# Antibody Fv mutants against an Agriterribacter response regulator

Target, a response regulator from Agriterribacter (possibly a single domain): MTGKKIFILDDDRDILDSMRMVLEFKGYTIHTSASVENLKHISEKDPDLLLIDLWMSGVDGSDICRQLKNNTQTRHIPVVIISANANIKELSLNCKADGYLSKPFEIDELLSTVQRYTSNT

Starting Fv, numbered sequentially along each chain: VH: EVQLLESGGGLVQPGGSLRLSCAASGFTSYPTFMSWVRQAPGKGLEWVSAINWDGGKTYYADSVKGRFTISRDNSKNTLYLQMNSLRAEDTAVYYCARLGVKPGEDKELWGRGTLVTVSS VL: QSVLTQPPSVSAAPGQKVTISCSGSSSKSGFFLPSWYQQLPGTAPKLLIYDNYKRESGIPDRFSGSKSGTSATLGITGLQTGDEADYYCGTFDVSGGNWVFGGGTKLTVL

The two are predicted to dock like this:
Amino acid sequence: MTGKKIFILDDDRDILDSMRMVLEFKGYTIHTSASVENLKHISEKDPDLLLIDLWMSGVDGSDICRQLKNNTQTRHIPVVIISANANIKELSLNCKADGYLSKPFEIDELLSTVQRYTSNT
Amino acid sequence: EVQLLESGGGLVQPGGSLRLSCAASGFTSYPTFMSWVRQAPGKGLEWVSAINWDGGKTYYADSVKGRFTISRDNSKNTLYLQMNSLRAEDTAVYYCARLGVKPGEDKELWGRGTLVTVSS
Amino acid sequence: QSVLTQPPSVSAAPGQKVTISCSGSSSKSGFFLPSWYQQLPGTAPKLLIYDNYKRESGIPDRFSGSKSGTSATLGITGLQTGDEADYYCGTFDVSGGNWVFGGGTKLTVL
Repeated sequence: MTGKKIFILDDDRDILDSMRMVLEFKGYTIHTSASVENLKHISEKDPDLLLIDLWMSGVDGSDICRQLKNNTQTRHIPVVIISANANIKELSLNCKADGYLSKPFEIDELLSTVQRYTSNT
Repeated sequence: EVQLLESGGGLVQPGGSLRLSCAASGFTSYPTFMSWVRQAPGKGLEWVSAINWDGGKTYYADSVKGRFTISRDNSKNTLYLQMNSLRAEDTAVYYCARLGVKPGEDKELWGRGTLVTVSS
Repeated sequence: QSVLTQPPSVSAAPGQKVTISCSGSSSKSGFFLPSWYQQLPGTAPKLLIYDNYKRESGIPDRFSGSKSGTSATLGITGLQTGDEADYYCGTFDVSGGNWVFGGGTKLTVL
């Protein structure tokens, strides 16, 4: 039985809608946000995985990841960062992300990444 | 195991309306992405519409946009398709489906279909 | 109809191998993850292969899937008369936010 909850922080509507539909098709429950304001309540949502796009207007996703990993209420939540930045591996290590997904990615890569970080049943 | 059962099909005149229902039964269920798929007599499969787990996002094939409305009532484990301004080309068996094999499961789910006939 | 093109029919003798192709539109991105369905007369479609190559539970390993670019192939070895059915490919089309099915292929086992 799945029903794993994934929270996606990304302000690119086209990519977000495509990821949501694919992941919902695969049986995940998807919550999305284009704004960091909704992260104030992330422990209440209790997601099984956070996907954070580093390219957000006015917001540095690696700083968000770092803040989540430094907070005792949220540091247990797996975080995967998503970026087209050539330095994404280094950025991932610096912000203590659990993994990363380089753009452009194949649908297989998205699905295997999500399954890796939600498999605990 | 969860079973899907469609109802509400029948004969209707062009320009008329029908509302299809799909009931999920058989065990515990949680809201998931759900679809309607149709098949005209002697023709292939055509995806029609989908709705996400809480109903916040809906998706439609171009052939039905503006005429069909998908909705769900999770308290009743029921999916709906409101079909308005029906045309002859909407004649088909309509299947309710939970497409895809989810992690930890071994089958996708299809109903047995309900026939909609649009004819004068 | 769909942007997925399948041959309308294929045939082969019992025990032989057959392949069924599924070709996507040249205008689509490389985001392609095909599924394959079997439909016996009077029944709902049955999923055979999902995520390109994975078999649904209970599907024998003589059914296989593969892809190259936006083209997919269903392979069936050791053909049996019970394999006579219509076969559809399907995929999520990220460019339109839609699911699409191919037009279907009738397999005749002679």

All structures and binding outcomes described here were computed rather than measured.

## 1. Heavy-chain Tyr30 and light-chain Asn98

Serine in place of heavy-chain Tyr30, with tyrosine in place of light-chain Asn98, left predicted binding about unchanged, and neither was kept. In CDR-H1, Tyr30 had covered target Met1, Thr2 and Gly3, whereas serine only grazed Thr2. Tyr98 gave CDR-L3 new packing against target Met21 and Phe25, which may have offset that loss.

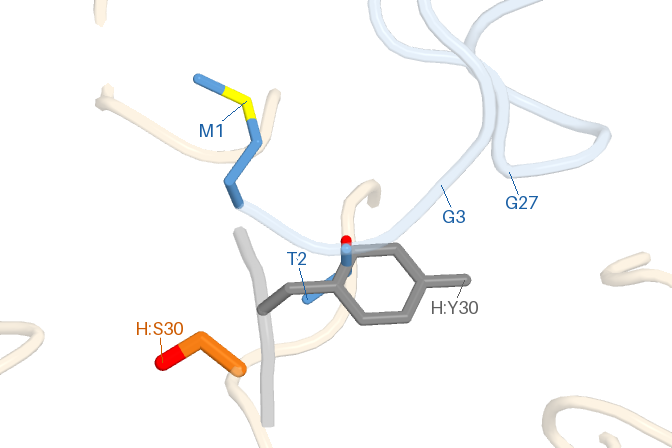
Serine in place of heavy-chain Tyr30 near target Met1, Thr2 and Gly3, with the old side chain gray, the new orange and target residues blue. Throughout, dashed lines are the polar contacts of just the one model drawn; only those that persist from model to model count as bonds in the text.

## 2. Light-chain Leu33 and Asn98

When tyrosine in place of light-chain Leu33 and aspartate in place of light-chain Asn98 were introduced, the predicted complex was far weaker, and both were discarded. Leu33, in CDR-L1, had rested against target Ile107. Crowding by tyrosine or an unpaired charge on aspartate was plausible, but the mutant could not be placed reliably on the target.

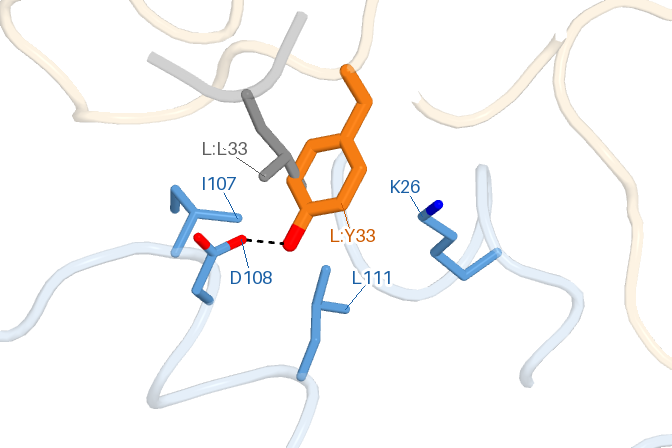
Tyrosine in place of light-chain Leu33, with target Lys26, Ile107, Asp108 and Leu111.

## 3. Light-chain Phe92 and Gly97

Leucine in place of light-chain Phe92 and lysine in place of light-chain Gly97 were together predicted to enhance affinity, and were carried forward. Phe92 had touched target Met21 and Val22; leucine met Val22 and Phe25, perhaps fitting this hydrophobic helix face better. Lys97 packed against Met21, which glycine had hardly reached. Heavy-chain Lys57 also gained a salt bridge to target Asp17.

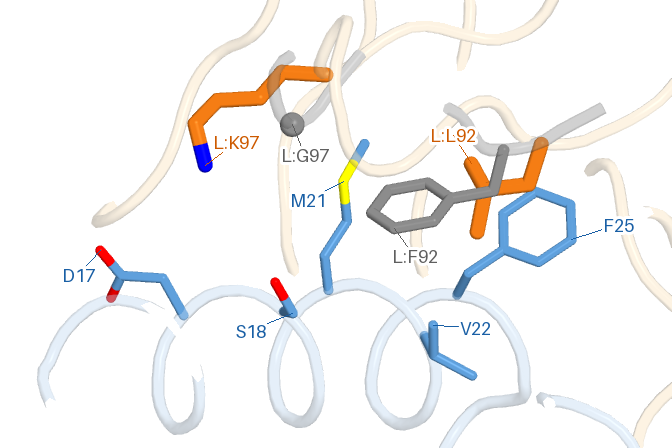
Leucine in place of light-chain Phe92 and lysine in place of Gly97, with target Met21, Val22 and Phe25.

## 4. Heavy-chain Gly104 and light-chain Asn98

Relative to the best design so far, aspartate in place of heavy-chain Gly104 and glutamine in place of light-chain Asn98 strengthened the predicted interaction, and both were retained. Direct contacts did not explain this: position 104 remained free, and position 98 still just brushed target Met21. Elsewhere, heavy-chain Tyr30 gained a hydrogen bond to the target Gly27 backbone.

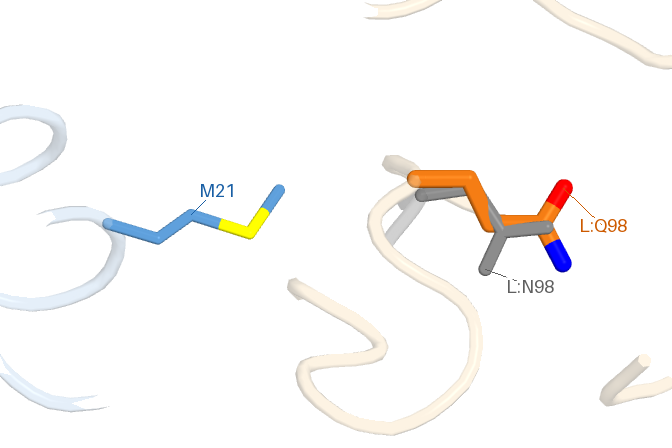
Glutamine in place of light-chain Asn98, with target Met21.

## 5. Heavy-chain Phe33 and Trp53

With arginine in place of heavy-chain Phe33 and proline in place of heavy-chain Trp53, the Fv became a much weaker predicted binder, and both were rejected. No dependable pose emerged. Phe33 had lain against target Glu24 and Phe25. Trp53, in CDR-H2, had covered target Glu24, Thr29 and His31 and hydrogen-bonded to Glu24 and the Ile30 backbone. Proline, small and lacking a donor, probably could replace neither role.

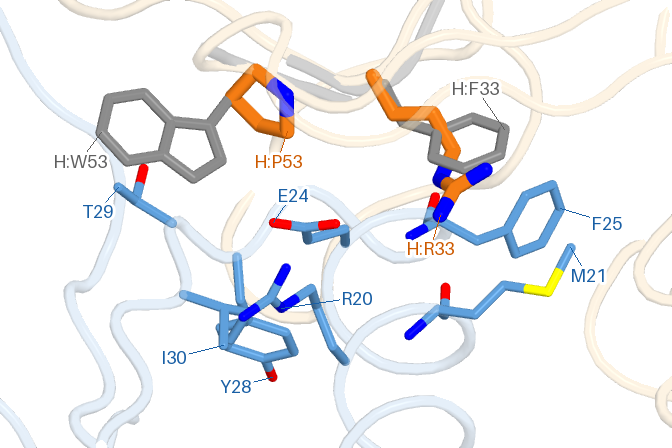
Arginine in place of heavy-chain Phe33 and proline in place of Trp53, laid onto the earlier pose with target Glu24, Phe25, Thr29 and Ile30.

## 6. Heavy-chain Tyr30 and light-chain Leu92

Leucine in place of heavy-chain Tyr30, with glutamine in place of light-chain Leu92, impaired predicted binding and was not adopted. Leu30 lost tyrosine's hold on target Thr2, Gly3 and Gly27. Gln92 hydrogen-bonded to the target Met21 backbone but left Val22, suggesting that a polar amide suited this patch poorly. Heavy-chain Trp53 also disengaged from target Glu24.

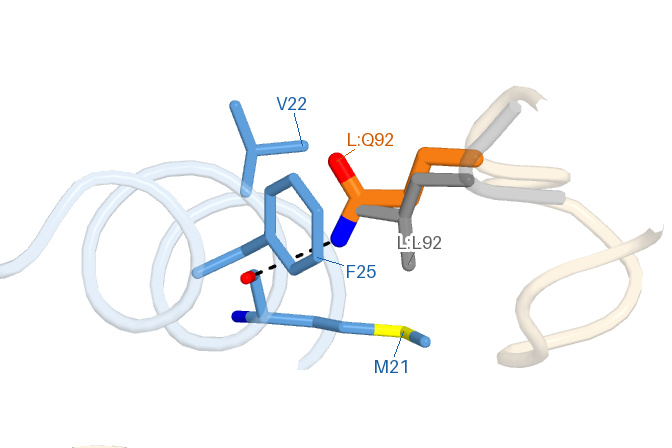
Glutamine in place of light-chain Leu92, with target Met21, Val22 and Phe25.

## 7. Heavy-chain Ser29 and Lys57

When asparagine in place of heavy-chain Ser29 and glycine in place of heavy-chain Lys57 were introduced, the modelled complex was weaker, so neither was kept. Position 29 made no lasting contact either way. Glycine removed the salt bridge to target Asp17 and packing against target Arg20, which apparently outweighed any repulsion between lysine and arginine. Heavy-chain Tyr30 lost its contacts too.

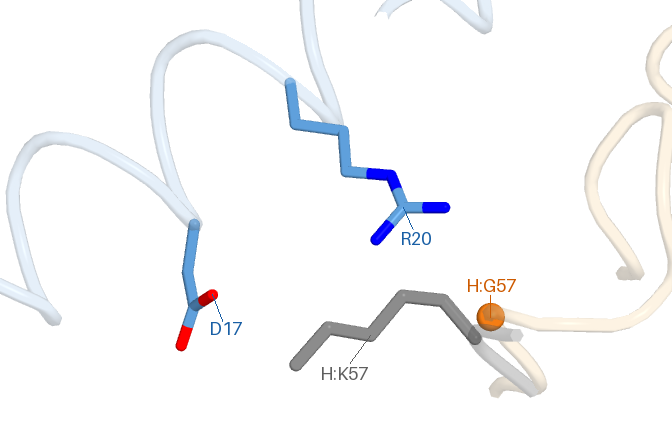
Glycine in place of heavy-chain Lys57, with target Asp17 and Arg20.

## 8. Heavy-chain Lys102 and light-chain Trp99

Proline in place of heavy-chain Lys102 and tyrosine in place of light-chain Trp99 were predicted to raise affinity, and joined the best design so far. Pro102 kept contact with target Lys26 but not Gly27, while Tyr99 preserved aromatic packing on target Phe25. Proline may have stiffened CDR-H3 favorably, since heavy-chain Val101 gained a backbone hydrogen bond to Lys26 and heavy-chain Pro103 settled against target Tyr28.

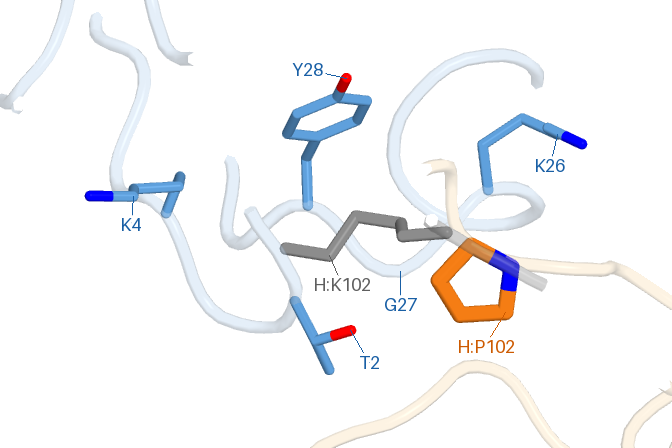
Proline in place of heavy-chain Lys102, with target Lys26, Gly27 and Tyr28.

## 9. Heavy-chain Phe33 and Pro103

Leucine in place of heavy-chain Phe33 and glutamine in place of heavy-chain Pro103 made the predicted interaction neither stronger nor weaker, and the pair was set aside. Leu33 kept target Glu24 but lost Met21 and Phe25. Gln103 hydrogen-bonded to target Tyr28 while giving up Met1 and Gln115. That bond and renewed packing by heavy-chain Tyr30 may have balanced the losses.

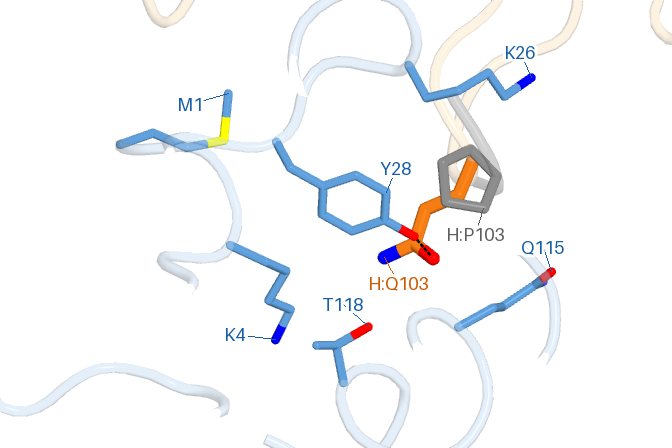
Glutamine in place of heavy-chain Pro103, with target Met1, Tyr28 and Gln115.

## 10. Heavy-chain Pro102 and light-chain Leu92

Alanine in place of both heavy-chain Pro102 and light-chain Leu92 produced a far weaker predicted binder, which was discarded. Ala102 scarcely reached target Lys26, and Ala92 lost all of leucine's packing against target Met21, Val22 and Phe25. Leaving that hydrophobic patch unfilled was the likelier cause, although the mutations were not separated.

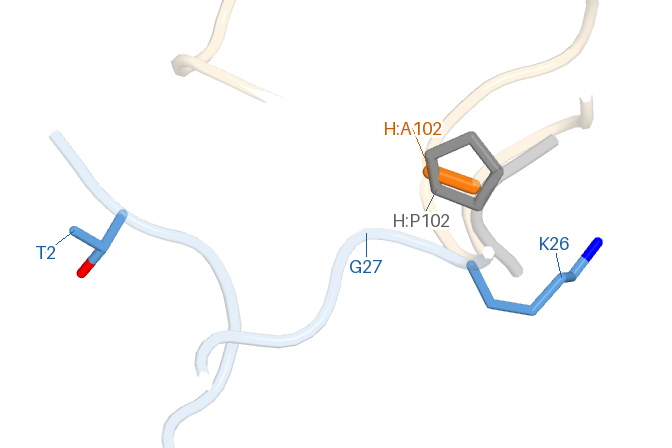
Alanine in place of heavy-chain Pro102, with target Thr2, Lys26 and Gly27.

## 11. Heavy-chain Phe33 and light-chain Phe32

Leucine in place of heavy-chain Phe33, with tyrosine in place of light-chain Phe32, improved predicted binding, and both were carried forward. Heavy-chain Leu33 again touched only target Glu24, but light-chain Leu33 now reached target Phe25. Tyr32 packed against target Ile107, which phenylalanine had only skimmed. Comparison with mutant 9 suggested a role for Tyr32, without isolating it.

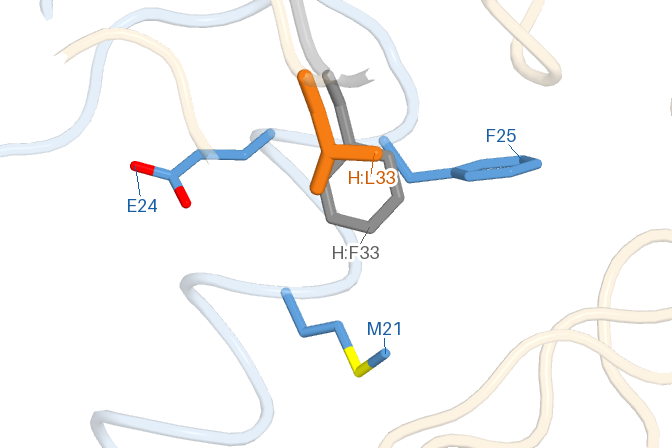
Leucine in place of heavy-chain Phe33, with target Met21, Glu24 and Phe25.

## 12. Heavy-chain Tyr30 and Tyr59

When arginine in place of heavy-chain Tyr30 and asparagine in place of heavy-chain Tyr59 were introduced, the predicted complex was weaker, and neither was retained. Arg30 hydrogen-bonded to the target Gly3 backbone but lost Thr2. The shorter Asn59 no longer covered target Met21, and heavy-chain Trp53 released target Glu24. One new hydrogen bond apparently could not compensate.

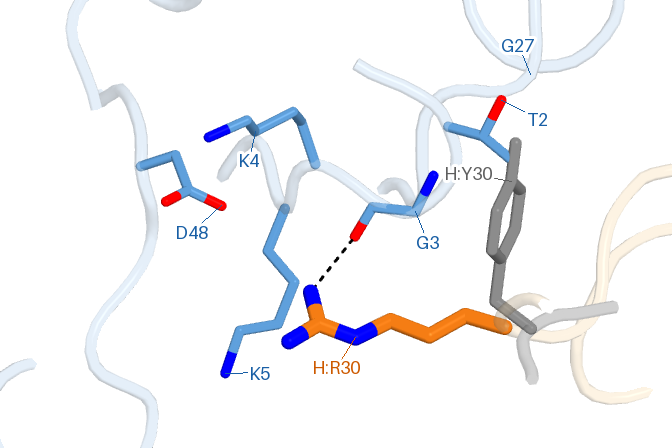
Arginine in place of heavy-chain Tyr30, with target Thr2, Gly3 and Gly27.

## 13. Heavy-chain Val101 and Asp104

Tryptophan in place of heavy-chain Val101 and tyrosine in place of heavy-chain Asp104 were predicted to reduce affinity, and were rejected. Tyr104 traded target Met1 for Lys4, Tyr28 and Thr118, hydrogen-bonding to the last. However, Trp101 lost the backbone hydrogen bond to target Lys26, and heavy-chain Leu99 left target Phe25. The bulky rings may have displaced CDR-H3.

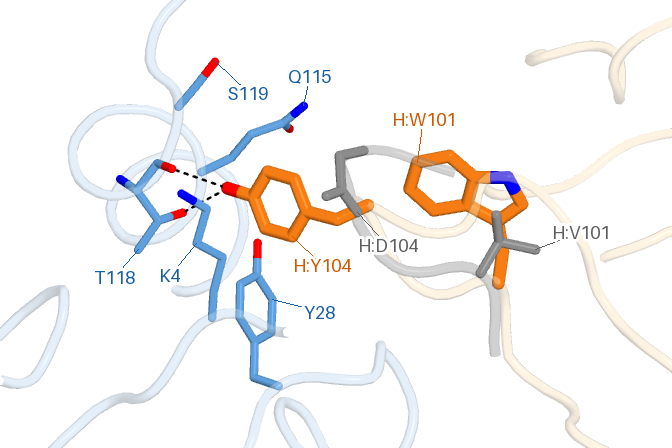
Tyrosine in place of heavy-chain Asp104 and tryptophan in place of Val101, with the old binder laid onto the new pose beside target Lys4, Tyr28 and Thr118.

## 14. Heavy-chain Tyr30 and Pro102

Relative to the best design so far, serine in place of heavy-chain Tyr30 and alanine in place of heavy-chain Pro102 weakened the predicted interaction, so both were dropped. Serine lost target Thr2 and Gly3, while alanine, like proline, made only glancing contact with target Lys26. Heavy-chain Trp53 and Leu99 lost target Glu24 and Phe25, respectively, possibly because a looser CDR-H3 shifted the fit.

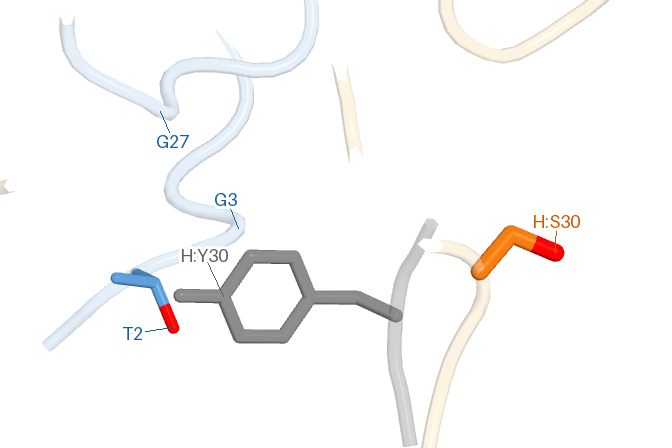
Serine in place of heavy-chain Tyr30, with target Thr2, Gly3 and Gly27.

## 15. Heavy-chain Leu99 and Pro103

With phenylalanine in place of heavy-chain Leu99 and alanine in place of heavy-chain Pro103, the Fv ended up a weaker predicted binder, and neither was kept. Phe99 still met target Phe25, but Ala103 lost target Tyr28 and Gln115. The backbone hydrogen bond from heavy-chain Val101 to target Lys26 also disappeared, and added heavy-chain packing around Phe25 seemingly did not make up for it.

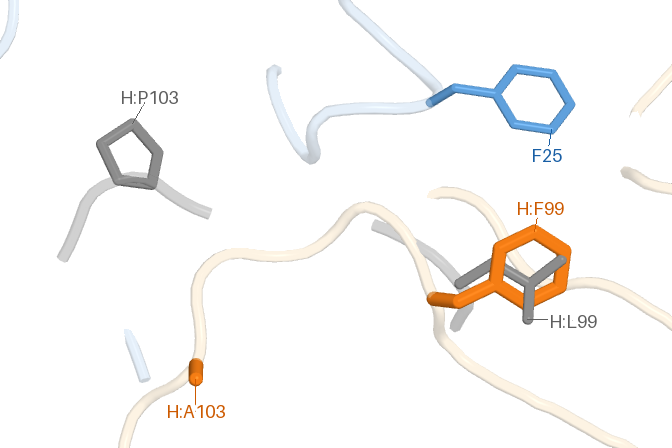
Phenylalanine in place of heavy-chain Leu99 and alanine in place of Pro103, with the old binder laid onto the new pose beside target Phe25.

## Final design and target preferences

Mutant 11 was the best overall, with a confidently modelled interface and far better predicted binding than the starting Fv. It had acquired heavy-chain Leu33, Pro102 and Asp104 and light-chain Tyr32, Leu92, Lys97, Gln98 and Tyr99.

Final sequence: VH: EVQLLESGGGLVQPGGSLRLSCAASGFTSYPTLMSWVRQAPGKGLEWVSAINWDGGKTYYADSVKGRFTISRDNSKNTLYLQMNSLRAEDTAVYYCARLGVPPDEDKELWGRGTLVTVSS VL: QSVLTQPPSVSAAPGQKVTISCSGSSSKSGFYLPSWYQQLPGTAPKLLIYDNYKRESGIPDRFSGSKSGTSATLGITGLQTGDEADYYCGTLDVSGKQYVFGGGTKLTVL

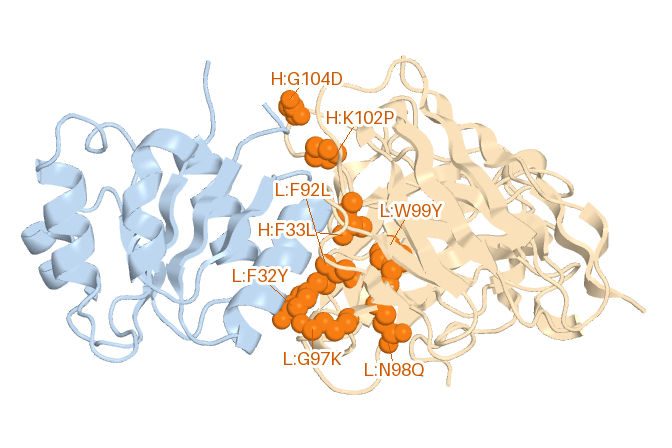
The final complex, with the target pale blue, the binder pale orange and side chains differing from the start as orange spheres.

Because mutations were paired, preferences at single positions remained inferences. The predictions favored hydrophobic cover for target Met21, Val22 and Phe25, supplied by leucines at light-chain 92 and heavy-chain 99 and tyrosines at heavy-chain 59 and light-chain 99. They also favored hydrogen bonds to target Glu24 from heavy-chain Asn52 and Trp53, and complementary charges: heavy-chain Lys57 opposite target Asp17, and light-chain Asp51 opposite target Lys26.

In CDR-H3, the favored arrangement was a compact Val101 with its backbone bonded to target Lys26, followed by two prolines, although glutamine appeared tolerable at 103. At the edges, heavy-chain Tyr30 covered the target's N-terminus and light-chain Tyr32 covered target Ile107.

The predictions disfavored pairs that shrank or polarized light-chain Leu92, removed heavy-chain Trp53, Lys57 or Tyr59, enlarged light-chain Leu33, or put alanine or bulky rings into CDR-H3. New peripheral contacts did not appear to repay disruption around target Glu24, Phe25 and Lys26.